The target is a HEAT repeat domain-containing protein from Eggerthellaceae, possibly a single domain of it. The site combines an arginine-rich helix with neighbouring loops and an exposed tryptophan.

Target sequence: MEEITKSGVRALVEAGDERALLALFDEDPSRVRRYLTRLTRAADDACRARAVVCFRTLSRERSAHMPEFFLEIVRRSLWEMNEEGGNVAWSAPEVAGAVIAGSPVRYGGFFSYLFHAAVDEPSFQPSLLAAFELVSAADPSLTRPFEEQARALREAL

Starting 92-residue minibinder: MPDAKKIVAEVLANLKKGKYKPVYAATPNNIYIIAVRKKGDKLLLVLSVLNEDDEINSYVLAEASTIKELAKEVEKREEEIIAFLEEIFAAD

All structures and binding effects here are computed, not measured. Each mutant is built on and compared with the reference, the leading design at that point. Replaced residues always belong to the binder, and their contact partners to the target.

## Mutant 1

Glycine goes in place of Ala25, which grazes target Ala43, and aspartate in place of Arg37, which lies against Glu121 and hydrogen-bonds to the Glu83 and Asn87 backbones. The pair is predicted to weaken binding greatly. No reliable complex emerges. Aspartate may be repelled by the glutamates, and glycine may loosen its strand.

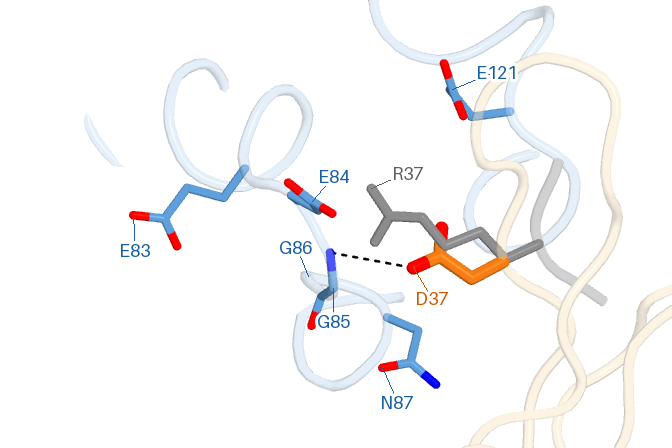
Aspartate in place of Arg37 near target Glu83, Asn87 and Glu121, with the old side chain gray, the new orange and target residues blue. Each close-up shows one of several predicted models, with close polar atoms joined by dashes; the discussion ignores those that don't recur across predictions.

## Mutant 2

Threonine goes in place of Ser48, a strand residue touching target Trp90. The modelled interaction gets much weaker. Threonine still meets Trp90, but contacts with Arg38, Ala42 and Ala89 are lost elsewhere, perhaps because its branch near the backbone disturbs the fit.

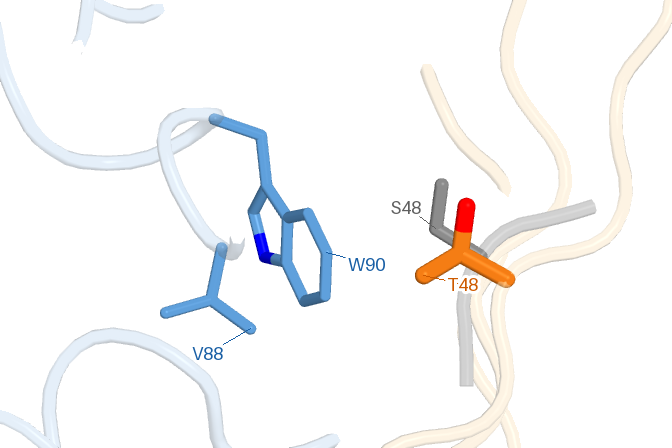
Threonine in place of Ser48, beside target Val88 and Trp90.

## Mutant 3

This mutant has glutamine in place of Ile31, which rests against target Arg38, Arg41 and Ala42, and aspartate in place of Ser48, beside Trp90. The combination is predicted to be neutral, so the reference stays. Glutamine hydrogen-bonds to the backbones of both arginines, possibly offsetting lost packing, while aspartate still touches Trp90.

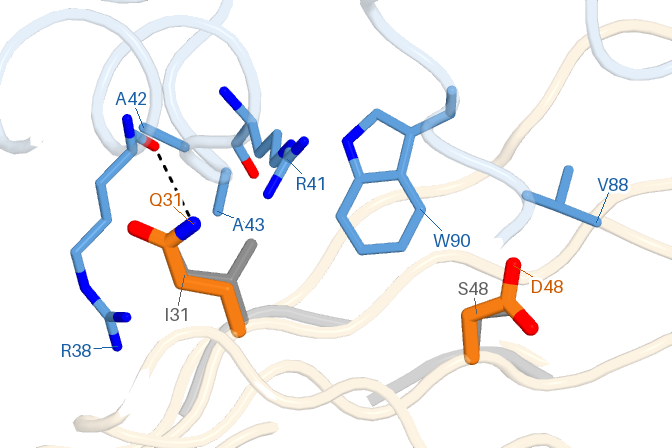
Glutamine in place of Ile31 and aspartate in place of Ser48, with target Arg38, Arg41 and Trp90.

## Mutant 4

Arginine goes in place of Lys16 and glycine in place of Ala90, helical positions without lasting target contact. The mutant comes out ahead in the prediction and becomes the reference. Neither new residue engages the target steadily, so contacts do not explain the gain.

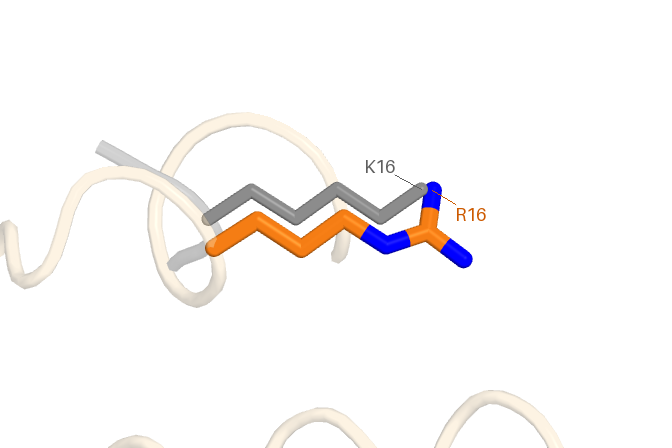
Arginine in place of Lys16, with no target residue near enough to draw.

## Mutant 5

Glutamine goes in place of Tyr24, which contacts target Ala43 and Arg48, and arginine in place of Lys38, which touches Pro122 and bonds through its backbone to Glu121. The predicted effect is strongly negative. Glutamine bonds to the Ala42 and Ala43 backbones but leaves Arg48, while the new arginine bonds to the Asp120 backbone. These bonds may poorly compensate for the missing ring.

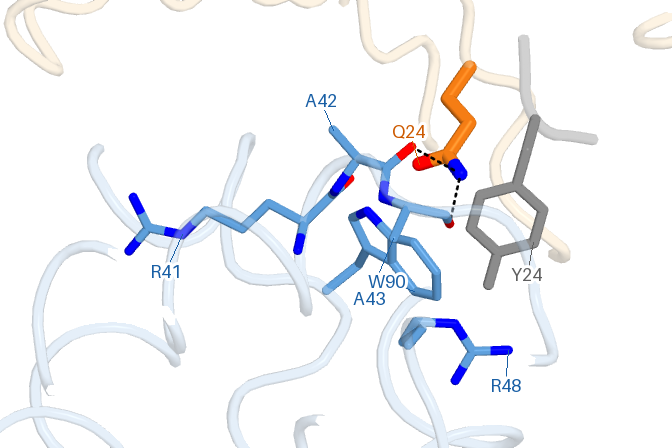
Glutamine in place of Tyr24, near target Ala42, Ala43 and Arg48.

## Mutant 6

Isoleucine goes in place of Glu52, a loop residue whose backbone hydrogen-bonds to target Lys6. This is predicted to be deleterious. The bond survives, so the cost may lie in removing a negative charge from positively charged surroundings.

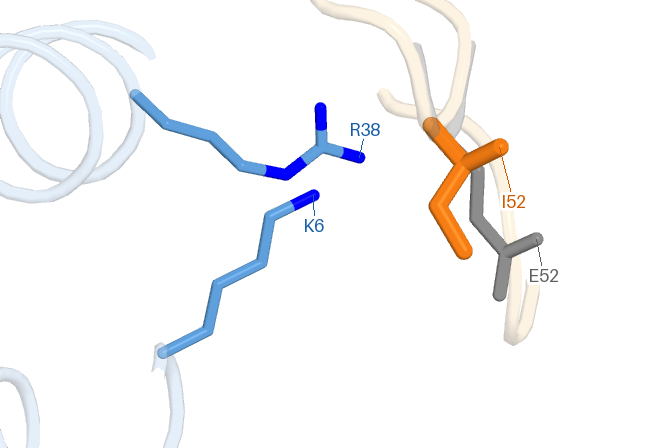
Isoleucine in place of Glu52, near target Lys6 and Arg38.

## Mutant 7

Here histidine stands in place of Tyr20, which touches target Pro122, and phenylalanine in place of Leu50, which lies along Arg38 and Arg41. The mutant comes out behind in the prediction. Histidine keeps Pro122 and adds a backbone bond to Ser123, but phenylalanine loses Arg38, suggesting a poorer fit against the helix.

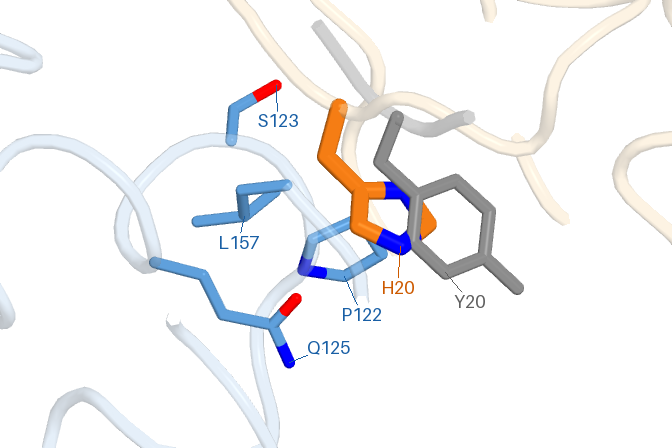
Histidine in place of Tyr20, near target Pro122 and Ser123.

## Mutant 8

Serine goes in place of Ala26, at the fringe of target Ala43, and leucine in place of Ser48, beside Trp90. The modelled interaction gets stronger, and both replacements enter the reference. Serine remains marginal, whereas leucine reaches Asn87, Val88 and Trp90. Broader nonpolar contact is the likely benefit, although leucine's effect is not isolated.

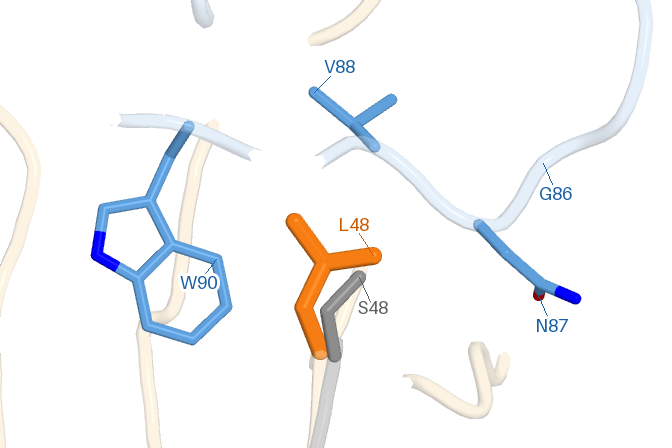
Leucine in place of Ser48, beside target Asn87, Val88 and Trp90.

## Mutant 9

Isoleucine goes in place of Leu50, the strand residue against target Arg38 and Arg41. It is predicted to weaken binding sharply. Like phenylalanine, it retains only Arg41. Since leucine and isoleucine are isomers, shape probably matters here beyond hydrophobicity.

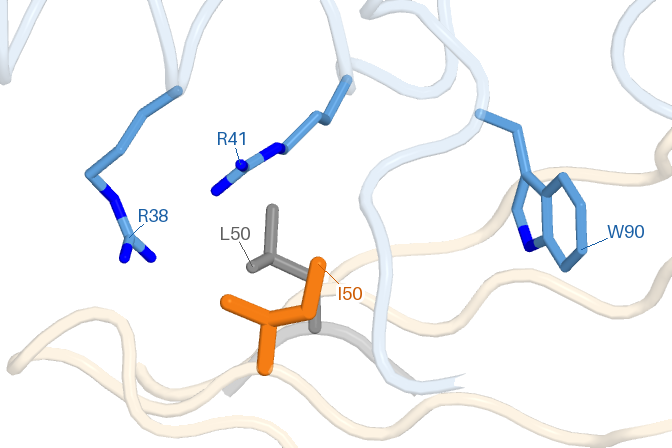
Isoleucine in place of Leu50, with target Arg38, Arg41 and Trp90.

## Mutant 10

Histidine goes in place of Glu52, backbone-bonded to target Lys6, and leucine in place of Asp54, which forms salt bridges with Arg34 and Arg38. The predicted effect is severely negative. The binder finds no dependable placement, plausibly because both acids facing this basic patch are gone.

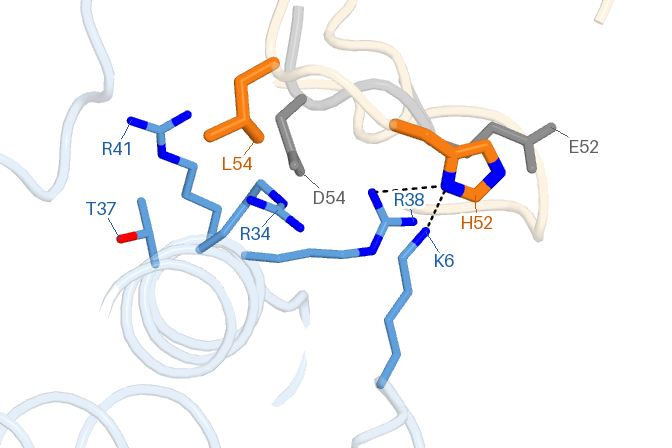
Histidine in place of Glu52 and leucine in place of Asp54, near target Lys6, Arg34 and Arg38.

## Mutant 11

This mutant carries alanine in place of Tyr20, next to target Pro122, and threonine in place of Leu48, which spans Asn87, Val88 and Trp90. The modelled interaction gets weaker. The binder shifts, with alanine still at Pro122 but threonine away from Trp90. Threonine may again fit poorly, though the lost tyrosine could contribute.

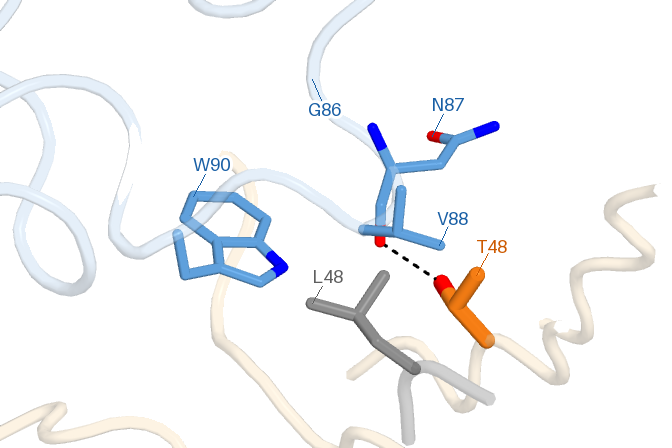
Threonine in place of Leu48, with target Asn87, Val88 and Trp90.

## Mutant 12

Tryptophan goes in place of Tyr24, against target Ala43 and Arg48, and glutamine in place of Leu48, against Asn87, Val88 and Trp90. The pair comes out far behind in the prediction. The larger ring also reaches Arg41, Ala42 and Trp90, and glutamine bonds to the Gly86 and Val88 backbones. Yet binder Asn29 and Ile31 lose contacts, perhaps through crowding.

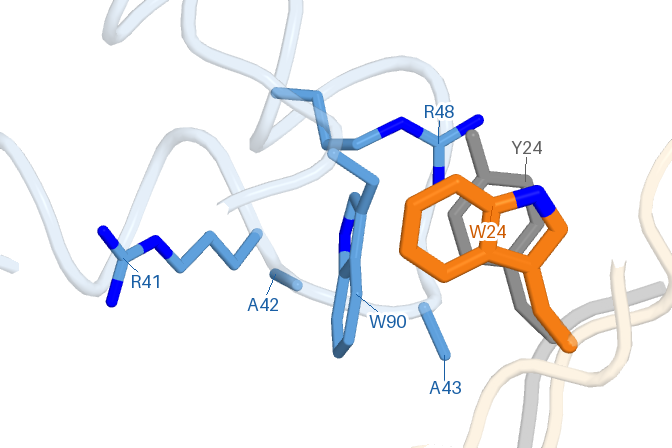
Tryptophan in place of Tyr24, among target Arg41, Ala43, Arg48 and Trp90.

## Mutant 13

Glutamine goes in place of Ile31, which contacts target Arg38, Arg41, Ala42 and Trp90, and proline in place of Ile33, another neighbour of Trp90. This is predicted to be highly deleterious. No credible binding arrangement appears. Because the same glutamine is tolerated in mutant 3, suspicion falls on proline, which lacks the backbone NH used in strand pairing.

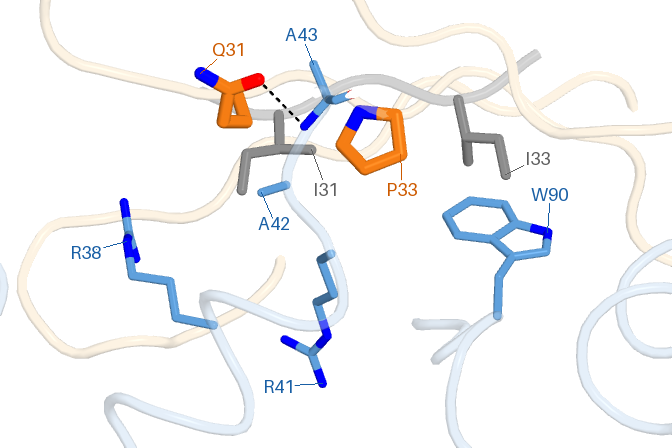
Glutamine in place of Ile31 and proline in place of Ile33, near target Arg38, Arg41 and Trp90.

## Mutant 14

Leucine goes in place of Tyr20, beside target Pro122, and proline in place of Tyr24, beside Ala43 and Arg48. Together they are predicted to weaken binding substantially. Leucine keeps Pro122, but proline touches only Ala43 and may also distort its strand.

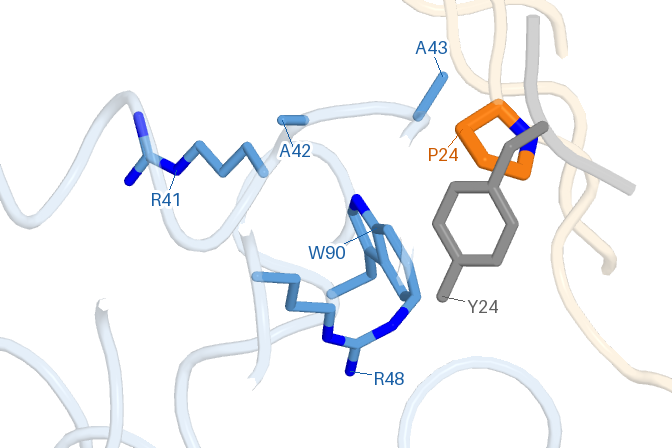
Proline in place of Tyr24, with target Ala43 and Arg48.

## Mutant 15

Alanine goes in place of Leu48 and glutamine in place of Ile56. Both old residues touch target Asn87 and Trp90, with leucine also at Val88 and isoleucine at Ala89. The modelled interaction gets far weaker. Alanine keeps only Trp90, while glutamine touches Asn87 and bonds to the Gly86 backbone. Reduced nonpolar cover of this loop is a likely cause.

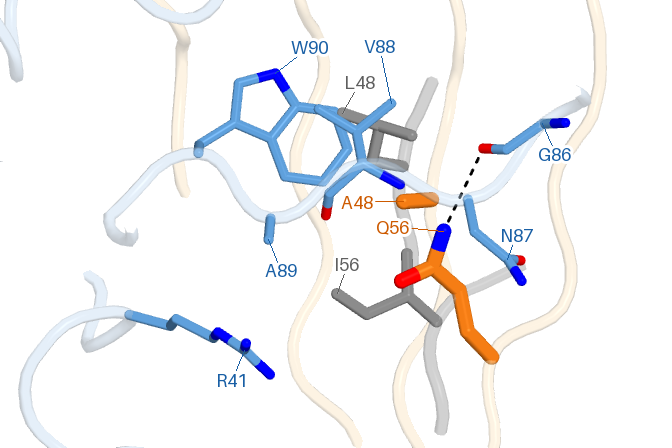
Alanine in place of Leu48 and glutamine in place of Ile56, along target Gly86 to Trp90.

## Mutant 16

Glutamine goes in place of Ala35, against target Ser123, and glutamate in place of Arg37, now against Val88 and Glu121. The predicted effect is large and negative. Glutamine retains Ser123, but glutamate only brushes its neighbours. As in mutant 1, an acid near Glu121 may be repelled.

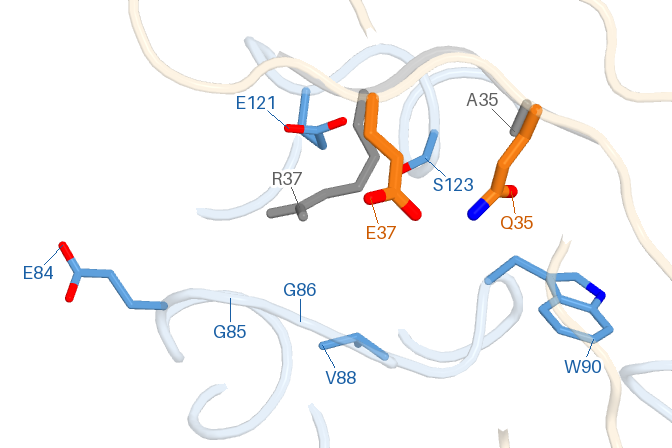
Glutamine in place of Ala35 and glutamate in place of Arg37, near target Val88, Glu121 and Ser123.

## Mutant 17

Tyrosine goes in place of Ile33, the strand residue touching target Trp90. It is predicted to strengthen binding and is carried forward. Tyrosine keeps Trp90, reaches Ser123 and hydrogen-bonds to that serine's backbone. A ring tipped with a hydroxyl appears well suited to bridging these nonpolar and polar partners.

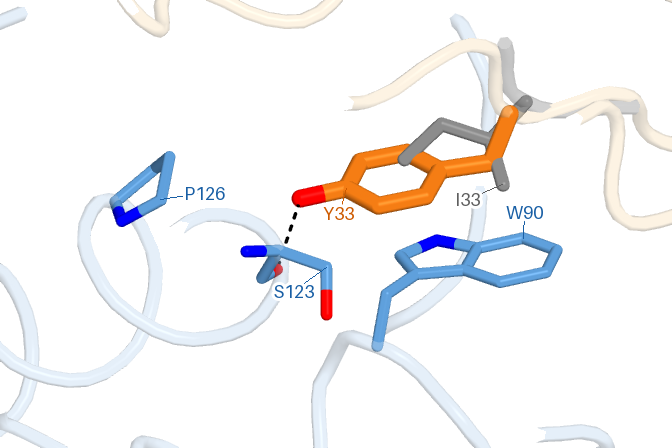
Tyrosine in place of Ile33, with target Trp90, Ser123 and Pro126.

## The resulting design

Mutant 17 is the best overall, combining Arg16, Ser26, Tyr33, Leu48 and Gly90. It comes out far ahead of the start in the prediction, with a confidently modelled interface.

Final sequence: MPDAKKIVAEVLANLRKGKYKPVYASTPNNIYYIAVRKKGDKLLLVLLVLNEDDEINSYVLAEASTIKELAKEVEKREEEIIAFLEEIFGAD

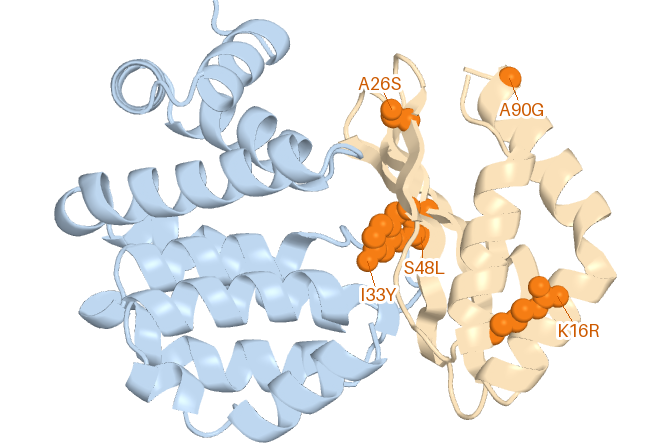
The final complex, with the target pale blue, the binder pale orange and side chains differing from the start as orange spheres.

## What the target wants

The predictions favor a sheet that covers target Trp90 and its loop with binder Tyr33, Leu48 and Ile56. Against the target's arginine-rich helix, they favor leucine at binder position 50 and acids at 52 and 54, while position 31 takes isoleucine or, in one combination, glutamine. Binder Arg37 suits target Glu121, forming a salt bridge in the final model. Binder Tyr20 and Tyr24 are worth keeping against target Pro122 and Arg48 respectively, though their replacements always come paired with others.

The predictions argue against threonine at binder position 48, isoleucine at 50 and loss of the acid at 52. Paired replacements also caution against acids at 37, prolines in the strands and extra bulk at 24. Added contacts are not enough when they come at the expense of the surrounding fit.